# Designing a nanobody against a helical site on a phage tape measure protein

A binding site built from helices offers shallow patches of small nonpolar side chains, bordered by charged and polar ones. A binder must cover those patches while giving a partner to each charge it takes out of water. That is the problem posed here by a phage tail tape measure protein from Actinomyces, whose sequence below may be just one domain. Every structure and binding effect described is a computer prediction, not a measurement.

Target: MSQLQQLKQQINGLGQAARRTGQELAQFDSAFAQQSAQVQATIGGSAQSKDRVMTASIQEAKTKVHAAVEALARLSQTANQYAASL

Starting nanobody: DVQLQESGGGLVQAGGSLRLSCAASGSVDDFFYMGWWRQAPGKEREFVARIFIGGGTELADSVKGRFTISIDSAENTLALQMNRLKPEDTAVYYCFATDSGEYWGQGTQVTVSS

Predicted starting complex, target first:
Amino acid sequence: MSQLQQLKQQINGLGQAARRTGQELAQFDSAFAQQSAQVQATIGGSAQSKDRVMTASIQEAKTKVHAAVEALARLSQTANQYAASL
Amino acid sequence: DVQLQESGGGLVQAGGSLRLSCAASGSVDDFFYMGWWRQAPGKEREFVARIFIGGGTELADSVKGRFTISIDSAENTLALQMNRLKPEDTAVYYCFATDSGEYWGQGTQVTVSS
Repeated sequence: MSQLQQLKQQINGLGQAARRTGQELAQFDSAFAQQSAQVQATIGGSAQSKDRVMTASIQEAKTKVHAAVEALARLSQTANQYAASL
Repeated sequence: DVQLQESGGGLVQAGGSLRLSCAASGSVDDFFYMGWWRQAPGKEREFVARIFIGGGTELADSVKGRFTISIDSAENTLALQMNRLKPEDTAVYYCFATDSGEYWGQGTQVTVSS
């Protein structure tokens, strides 16, 4: 395998690693859904609006995880474009 | 290279419903996320909804409670169920998917009459 071919494979490996990390992060979507359901079941309908504060925090965590997956998608795209350009 | 093809657009009266589908040539389970963007005449393309590899969804505030996004792995399609449609929802709707590339469909026209 040539040095150029090795470099291409290493770059593609970075994209594959990003996919694996994204899959691991995506597993937290079900955890966030379960936590939100538990908040609603435990204190839903509270006049103190604590359920809304807790649910907002879970939603913020979900949004940040989705942003990380989006960033990993960009990494994978950049790796693919670079490998193709060589 | 992945091909995306939208279907299900058309003319509908306000308050009505439409279901858009997007057929993908690659596996819908392999994308970081898929989604729907729309573009009304004279406006910039705007985000509508997307679904991430783990099944989590995000929807634009203007469509929350009215639109639902889903993946049908058996048919290898992405769907957008649009309920309680308003004239403001009139646009060309584009399917989008991303893995190591970015892919757009050709778009399907949705027209909501008052």

Residues are numbered sequentially along each chain, not by an antibody scheme. All substitutions are in the nanobody, whose binding loops are CDR1, CDR2 and CDR3. Each step modifies the working design, meaning the best so far, and is compared with it.

Step 1. E102D shortens an acidic CDR3 side chain that rests against target Q77. The substitution is predicted to be harmless but brings no clear gain, so E102 stays. The aspartate only grazes Q77, which suggests that close packing here contributes little in the starting design.

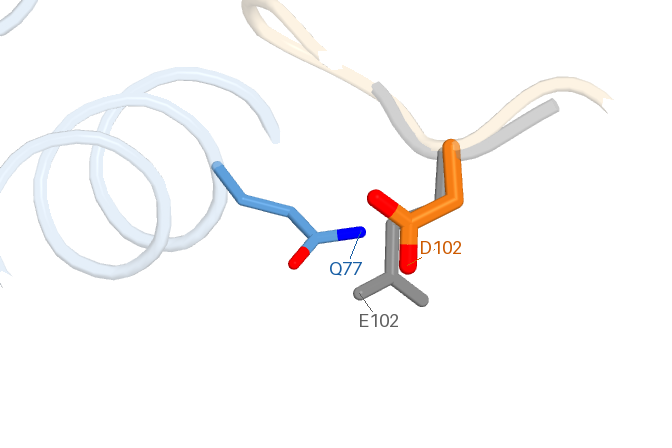
E102D beside target Q77, with the old side chain gray, the new one orange and the target's residues blue. Throughout, dashed lines are the polar contacts of just the one model drawn; the text counts only contacts that most of the models share.

Step 2. I53E puts an acid in place of a CDR2 isoleucine that packs against target Q23. This is predicted to be very harmful, and I53 is kept. The variant has no reliable binding pose, so its contacts cannot be read. Isoleucine can cover the nonpolar stem of a glutamine, whereas glutamate probably pays to shed water without finding a positive partner.

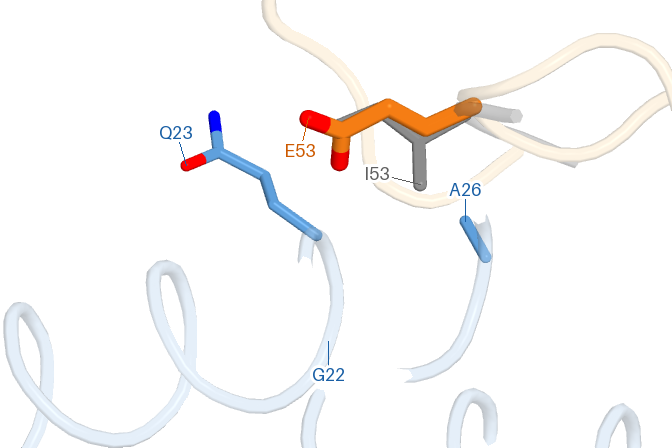
I53E near target G22, Q23 and A26, with the variant laid onto the working design's pose.

Step 3. D99G removes a CDR3 side chain that lightly touches target R19, A73, S76 and Q77. Binding is predicted to diminish, and the aspartate stays. No dependable pose emerges. Losing a negative charge near target R19 may matter, and glycine may also loosen the loop.

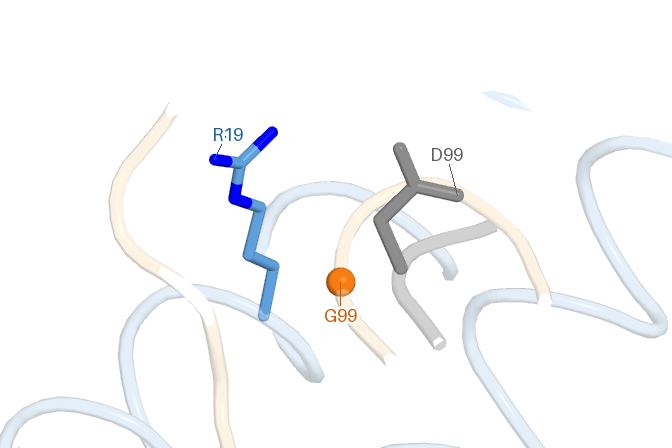
D99G and target R19.

Step 4. F32L in CDR1 is combined with S100T and E102D in CDR3. The nanobody's F32 lies across target A18, R19, V69, L72, A73 and S76. S100 packs against target N80 and makes a backbone hydrogen bond with it, while E102 rests on target Q77. Together the substitutions are predicted to boost binding, and all three enter the working design. L32 sits against target R19, G22, Q23 and A73, and T100 merely brushes target R19, S76, Q77 and N80. D102 now forms a salt bridge, a pairing of opposite charges, with target R74. Elsewhere, Y33 gains a hydrogen bond to target E70 and T98 loses one to target Q77. The smaller leucine may let the loops settle differently, but no single substitution can take the credit, and E102D alone made no clear difference.

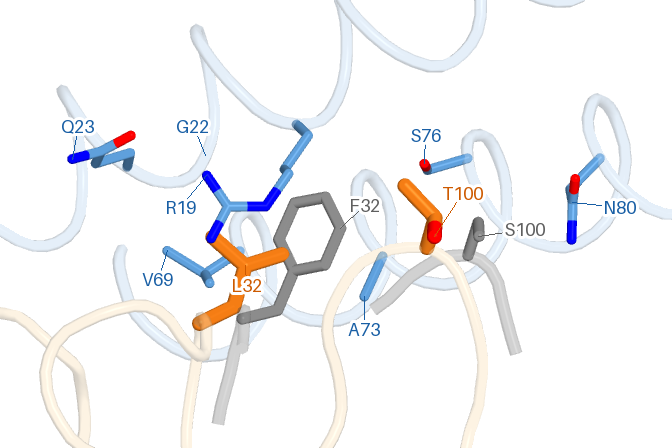
F32L and S100T among target R19, G22, Q23, V69, A73, S76 and N80.

Step 5. F52L, I53S and G56R all alter CDR2. F52 packs against target H66 and V69, I53 meets target Q23, and the backbone of G56 hydrogen-bonds to target D29. The set is predicted to diminish binding sharply and is dropped. With no trustworthy pose, the cause is uncertain. Two nonpolar side chains shrink, and arginine, despite the acid nearby, may not fit where glycine does.

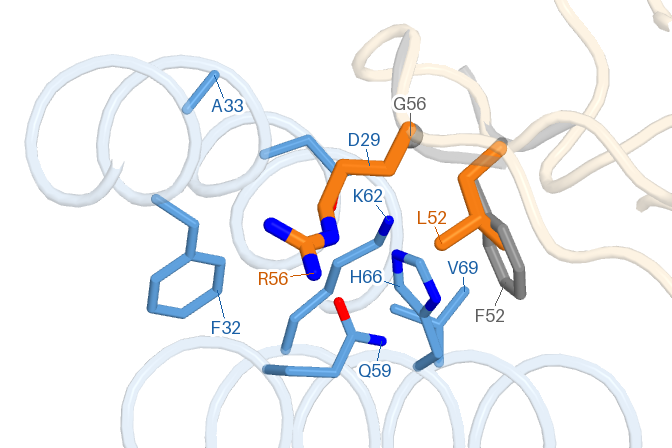
G56R and F52L near target D29, F32, A33, Q59, K62, H66 and V69, with the variant laid onto the working design's pose.

Step 6. F52H, I53L and G56K revisit the same positions, which face target H66 and V69, Q23, and D29, respectively. The combination is predicted to be very harmful, leaving the working design unchanged. Again the complex cannot be modelled with confidence. Histidine keeps a ring and leucine keeps the greasy character, so either these resemblances are insufficient or the loss of glycine outweighs them.

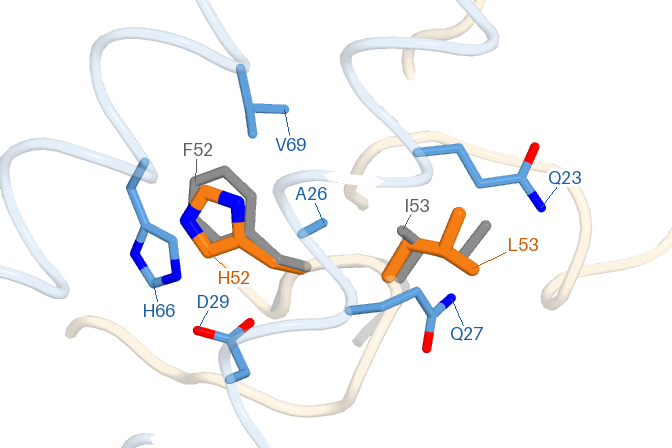
F52H and I53L near target Q23, A26, Q27, D29, H66 and V69, with the variant laid onto the working design's pose.

Step 7. D30A and Y33F in CDR1 accompany G56L in CDR2. D30 and G56 make backbone hydrogen bonds with target R19 and D29, respectively, and Y33 both packs against and hydrogen-bonds to target E70. Predicted binding diminishes greatly, so none is adopted. No firm pose is found. The loss of an acid near target R19, the missing tyrosine hydroxyl or new bulk at position 56 could each be responsible.

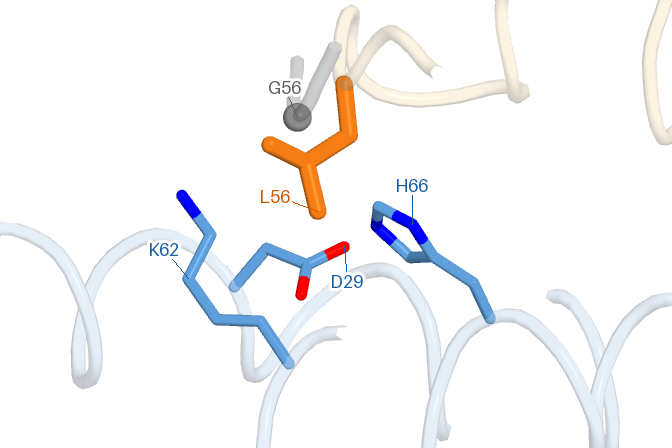
G56L with target D29, K62 and H66.

Step 8. F52G alone strips away the CDR2 ring that covers target H66 and V69. This is predicted to be highly harmful, and F52 remains. The variant lacks a credible pose, but this time the effect traces to one position. The ring probably supplies important nonpolar packing, and glycine may leave both a gap and a floppier loop.

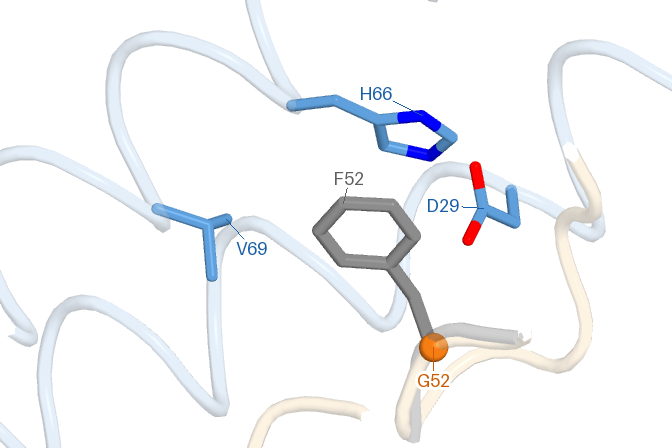
F52G near target D29, H66 and V69, with the variant laid onto the working design's pose.

Step 9. I53H in CDR2 joins D99Y and D102N in CDR3. I53 packs against target Q23, D99 now lies against target R19, and D102 pairs with target R74. The trio is predicted to diminish binding severely and is not carried forward. Its placement on the target is uncertain. Removing two acids that face arginines is a plausible cause, though the polar ring at position 53 may share the blame.

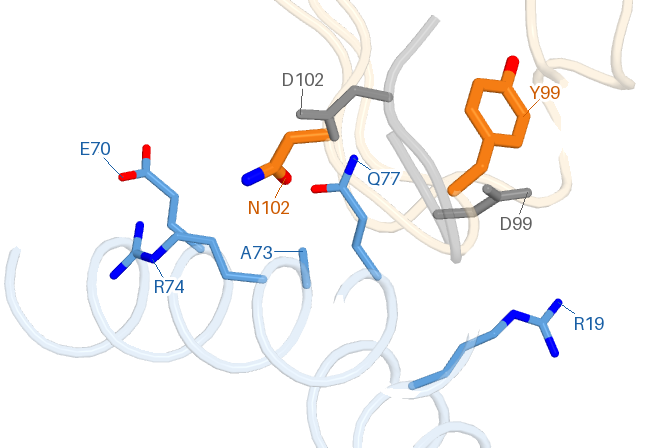
D102N and D99Y with target R19, E70, A73, R74 and Q77.

Step 10. R50W, F52Y and G56K change three CDR2 residues. R50 forms a salt bridge with target E70, F52 covers target H66 and V69, and G56 bonds through its backbone to target D29. The predicted effect is very harmful, so the working design stands. There is no reliable pose to inspect. Tryptophan cannot replace arginine's charge, but the added hydroxyl and the lost glycine are also suspects.

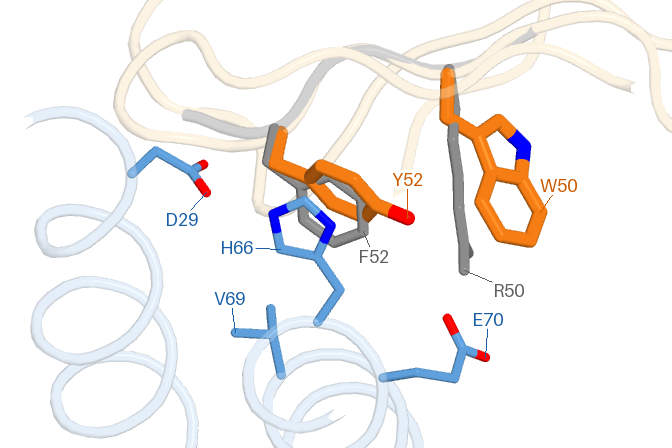
F52Y and R50W near target D29, H66, V69 and E70, with the variant laid onto the working design's pose.

Step 11. G54N adds a small polar side chain where CDR2 skims target A26, Q27, D29 and S30. It is predicted to diminish binding greatly, and glycine is retained. No convincing pose results. There may be no room for a side chain, or the turn may need backbone angles that glycine adopts most easily.

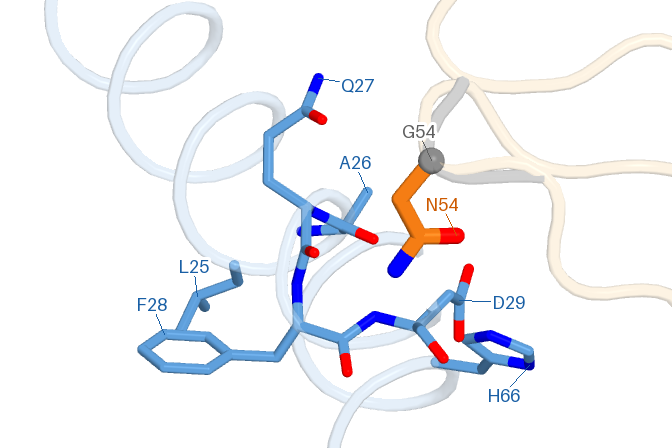
G54N near target L25, A26, Q27, F28, D29 and H66, with the variant laid onto the working design's pose.

Step 12. G101R places a long, positive side chain at a CDR3 position with no steady target contact. The substitution is predicted to be helpful and joins the working design. R101 makes only glancing contact with target N80, too little to explain the gain. Replacing glycine may steady the loop.

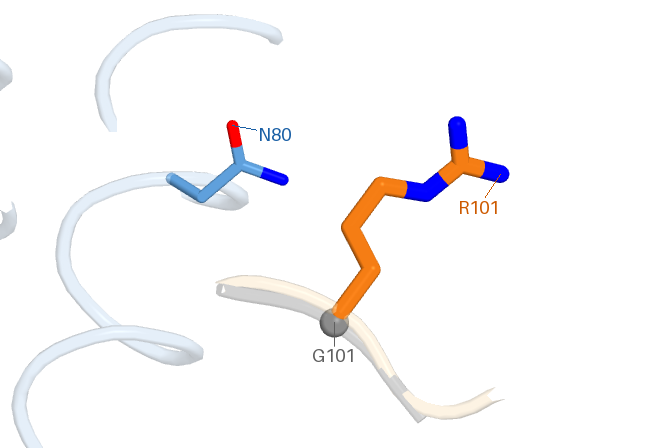
G101R beside target N80.

Step 13. D30N in CDR1 comes with F52Y and T57S in CDR2. D30 and T57 make backbone hydrogen bonds with target R19 and K62, respectively, and F52 packs against target H66 and V69. Together they are predicted to be strongly harmful and are discarded. The variant has no dependable pose. Each change is chemically modest (a charge lost, a hydroxyl added, a methyl removed), and their effects cannot be separated. F52Y also featured in step 10, but is never tested alone.

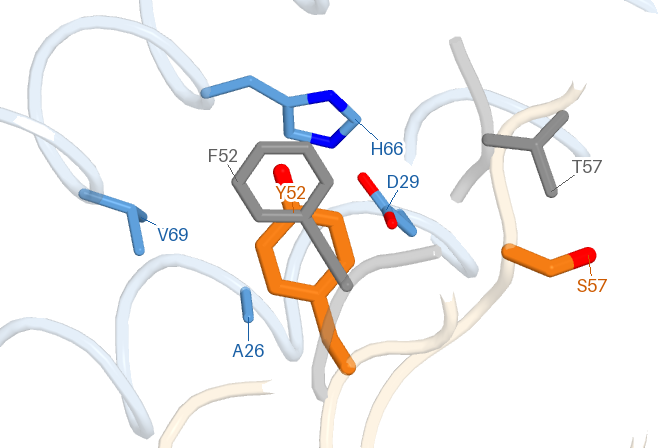
F52Y and T57S with target A26, D29, H66 and V69.

Step 14. T98V swaps a hydroxyl for a methyl group at a CDR3 residue that now only grazes target R74. It is predicted to boost binding, and the working design takes it up. V98 lightly touches target A73, R74 and Q77. Its neighbor D99 gains a salt bridge with target R19 and a backbone hydrogen bond with target Q77, while Y33 loses its hydrogen bond to target E70. The threonine had already lost its bond to the target in step 4, so a nonpolar group of the same shape may sit more comfortably and help position D99.

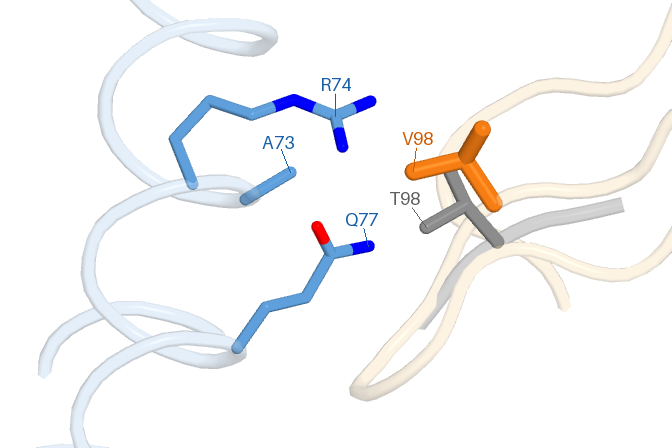
T98V with target A73, R74 and Q77.

Step 15. G54E introduces an acid at the CDR2 glycine that brushes target A26, Q27 and D29. Predicted binding diminishes steeply, so G54 stays. The pose is unresolved. Repulsion from target D29 could contribute, but neutral asparagine also fared badly, which points toward crowding or backbone shape.

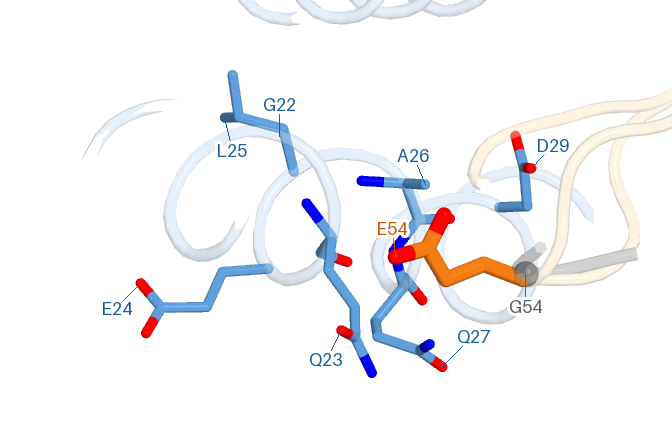
G54E near target G22, Q23, E24, L25, A26, Q27 and D29, with the variant laid onto the working design's pose.

Step 16. G54D tries a shorter acid at the same glycine, next to target A26, Q27 and D29. This too is predicted to be very harmful and is set aside. Once more, no secure pose appears. Long or short, charged or neutral, each side chain tried here suggests that the position needs glycine's compactness or flexibility.

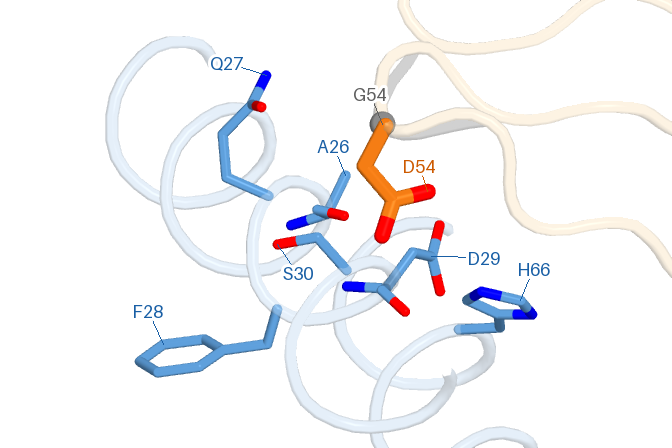
G54D near target A26, Q27, F28, D29, S30 and H66, with the variant laid onto the working design's pose.

Step 17. E58L replaces a CDR2 glutamate that lies against target H66 and hydrogen-bonds to it. The change is predicted to diminish binding greatly, and E58 is kept. The variant cannot be placed with confidence. Leucine offers similar bulk but cannot accept a hydrogen bond, so the polar pairing probably matters.

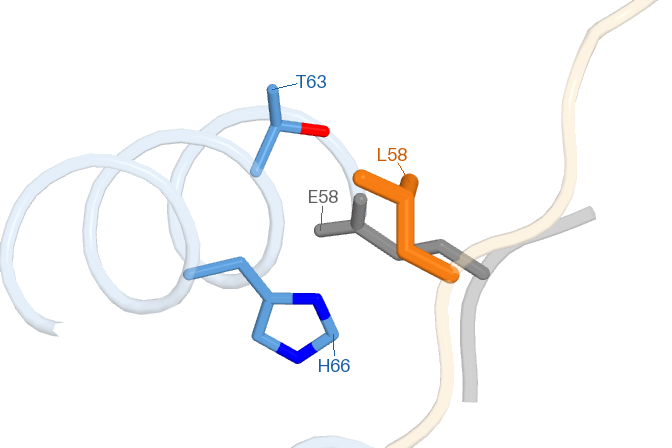
E58L with target T63 and H66.

The best design overall is the one reached in step 14, carrying F32L, T98V, S100T, G101R and E102D. It is predicted to bind far better than the starting nanobody, although its modelled interface is only moderately confident.

Final nanobody: DVQLQESGGGLVQAGGSLRLSCAASGSVDDFLYMGWWRQAPGKEREFVARIFIGGGTELADSVKGRFTISIDSAENTLALQMNRLKPEDTAVYYCFAVDTRDYWGQGTQVTVSS

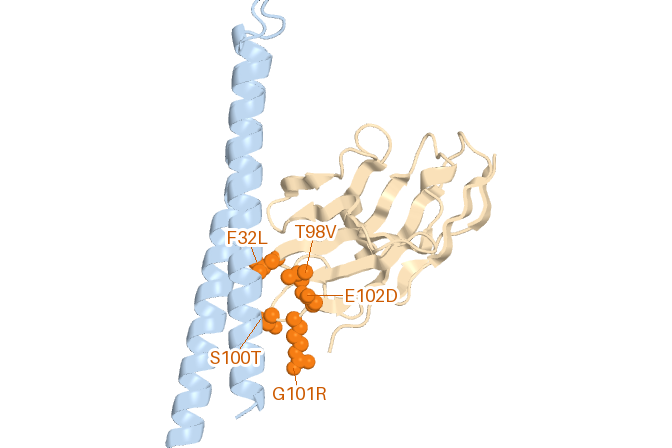
The whole final complex, with the target pale blue, the nanobody pale orange and the side chains that differ from the start as orange spheres.

For this target, the predictions favor keeping CDR2 as it starts. Single substitutions support a phenylalanine at 52 over target H66 and V69, a nonpolar isoleucine at 53 against target Q23, a glycine at 54, and a glutamate at 58 to bond with target H66. The salt bridge from R50 to target E70 and the backbone bonds from G56 and T57 to target D29 and K62 also look worth preserving, though these residues change only in combinations.

In CDR3, the predictions favor acids at 99 and 102, which in the final model pair with target R19 and R74 and both hydrogen-bond to target Q77. Valine is preferred over threonine at 98, and arginine over glycine at 101, where it makes a backbone bond with target Q77. In CDR1, D30 keeps its backbone bond with target R19, and Y33 packs against target E70 while hydrogen-bonding to target R74. L32, near target G22 and A73, is supported only together with T100 and D102. The predictions argue against adding a side chain at 54, putting an acid at 53, removing the ring at 52, or stripping charged groups from residues that have a partner on the target.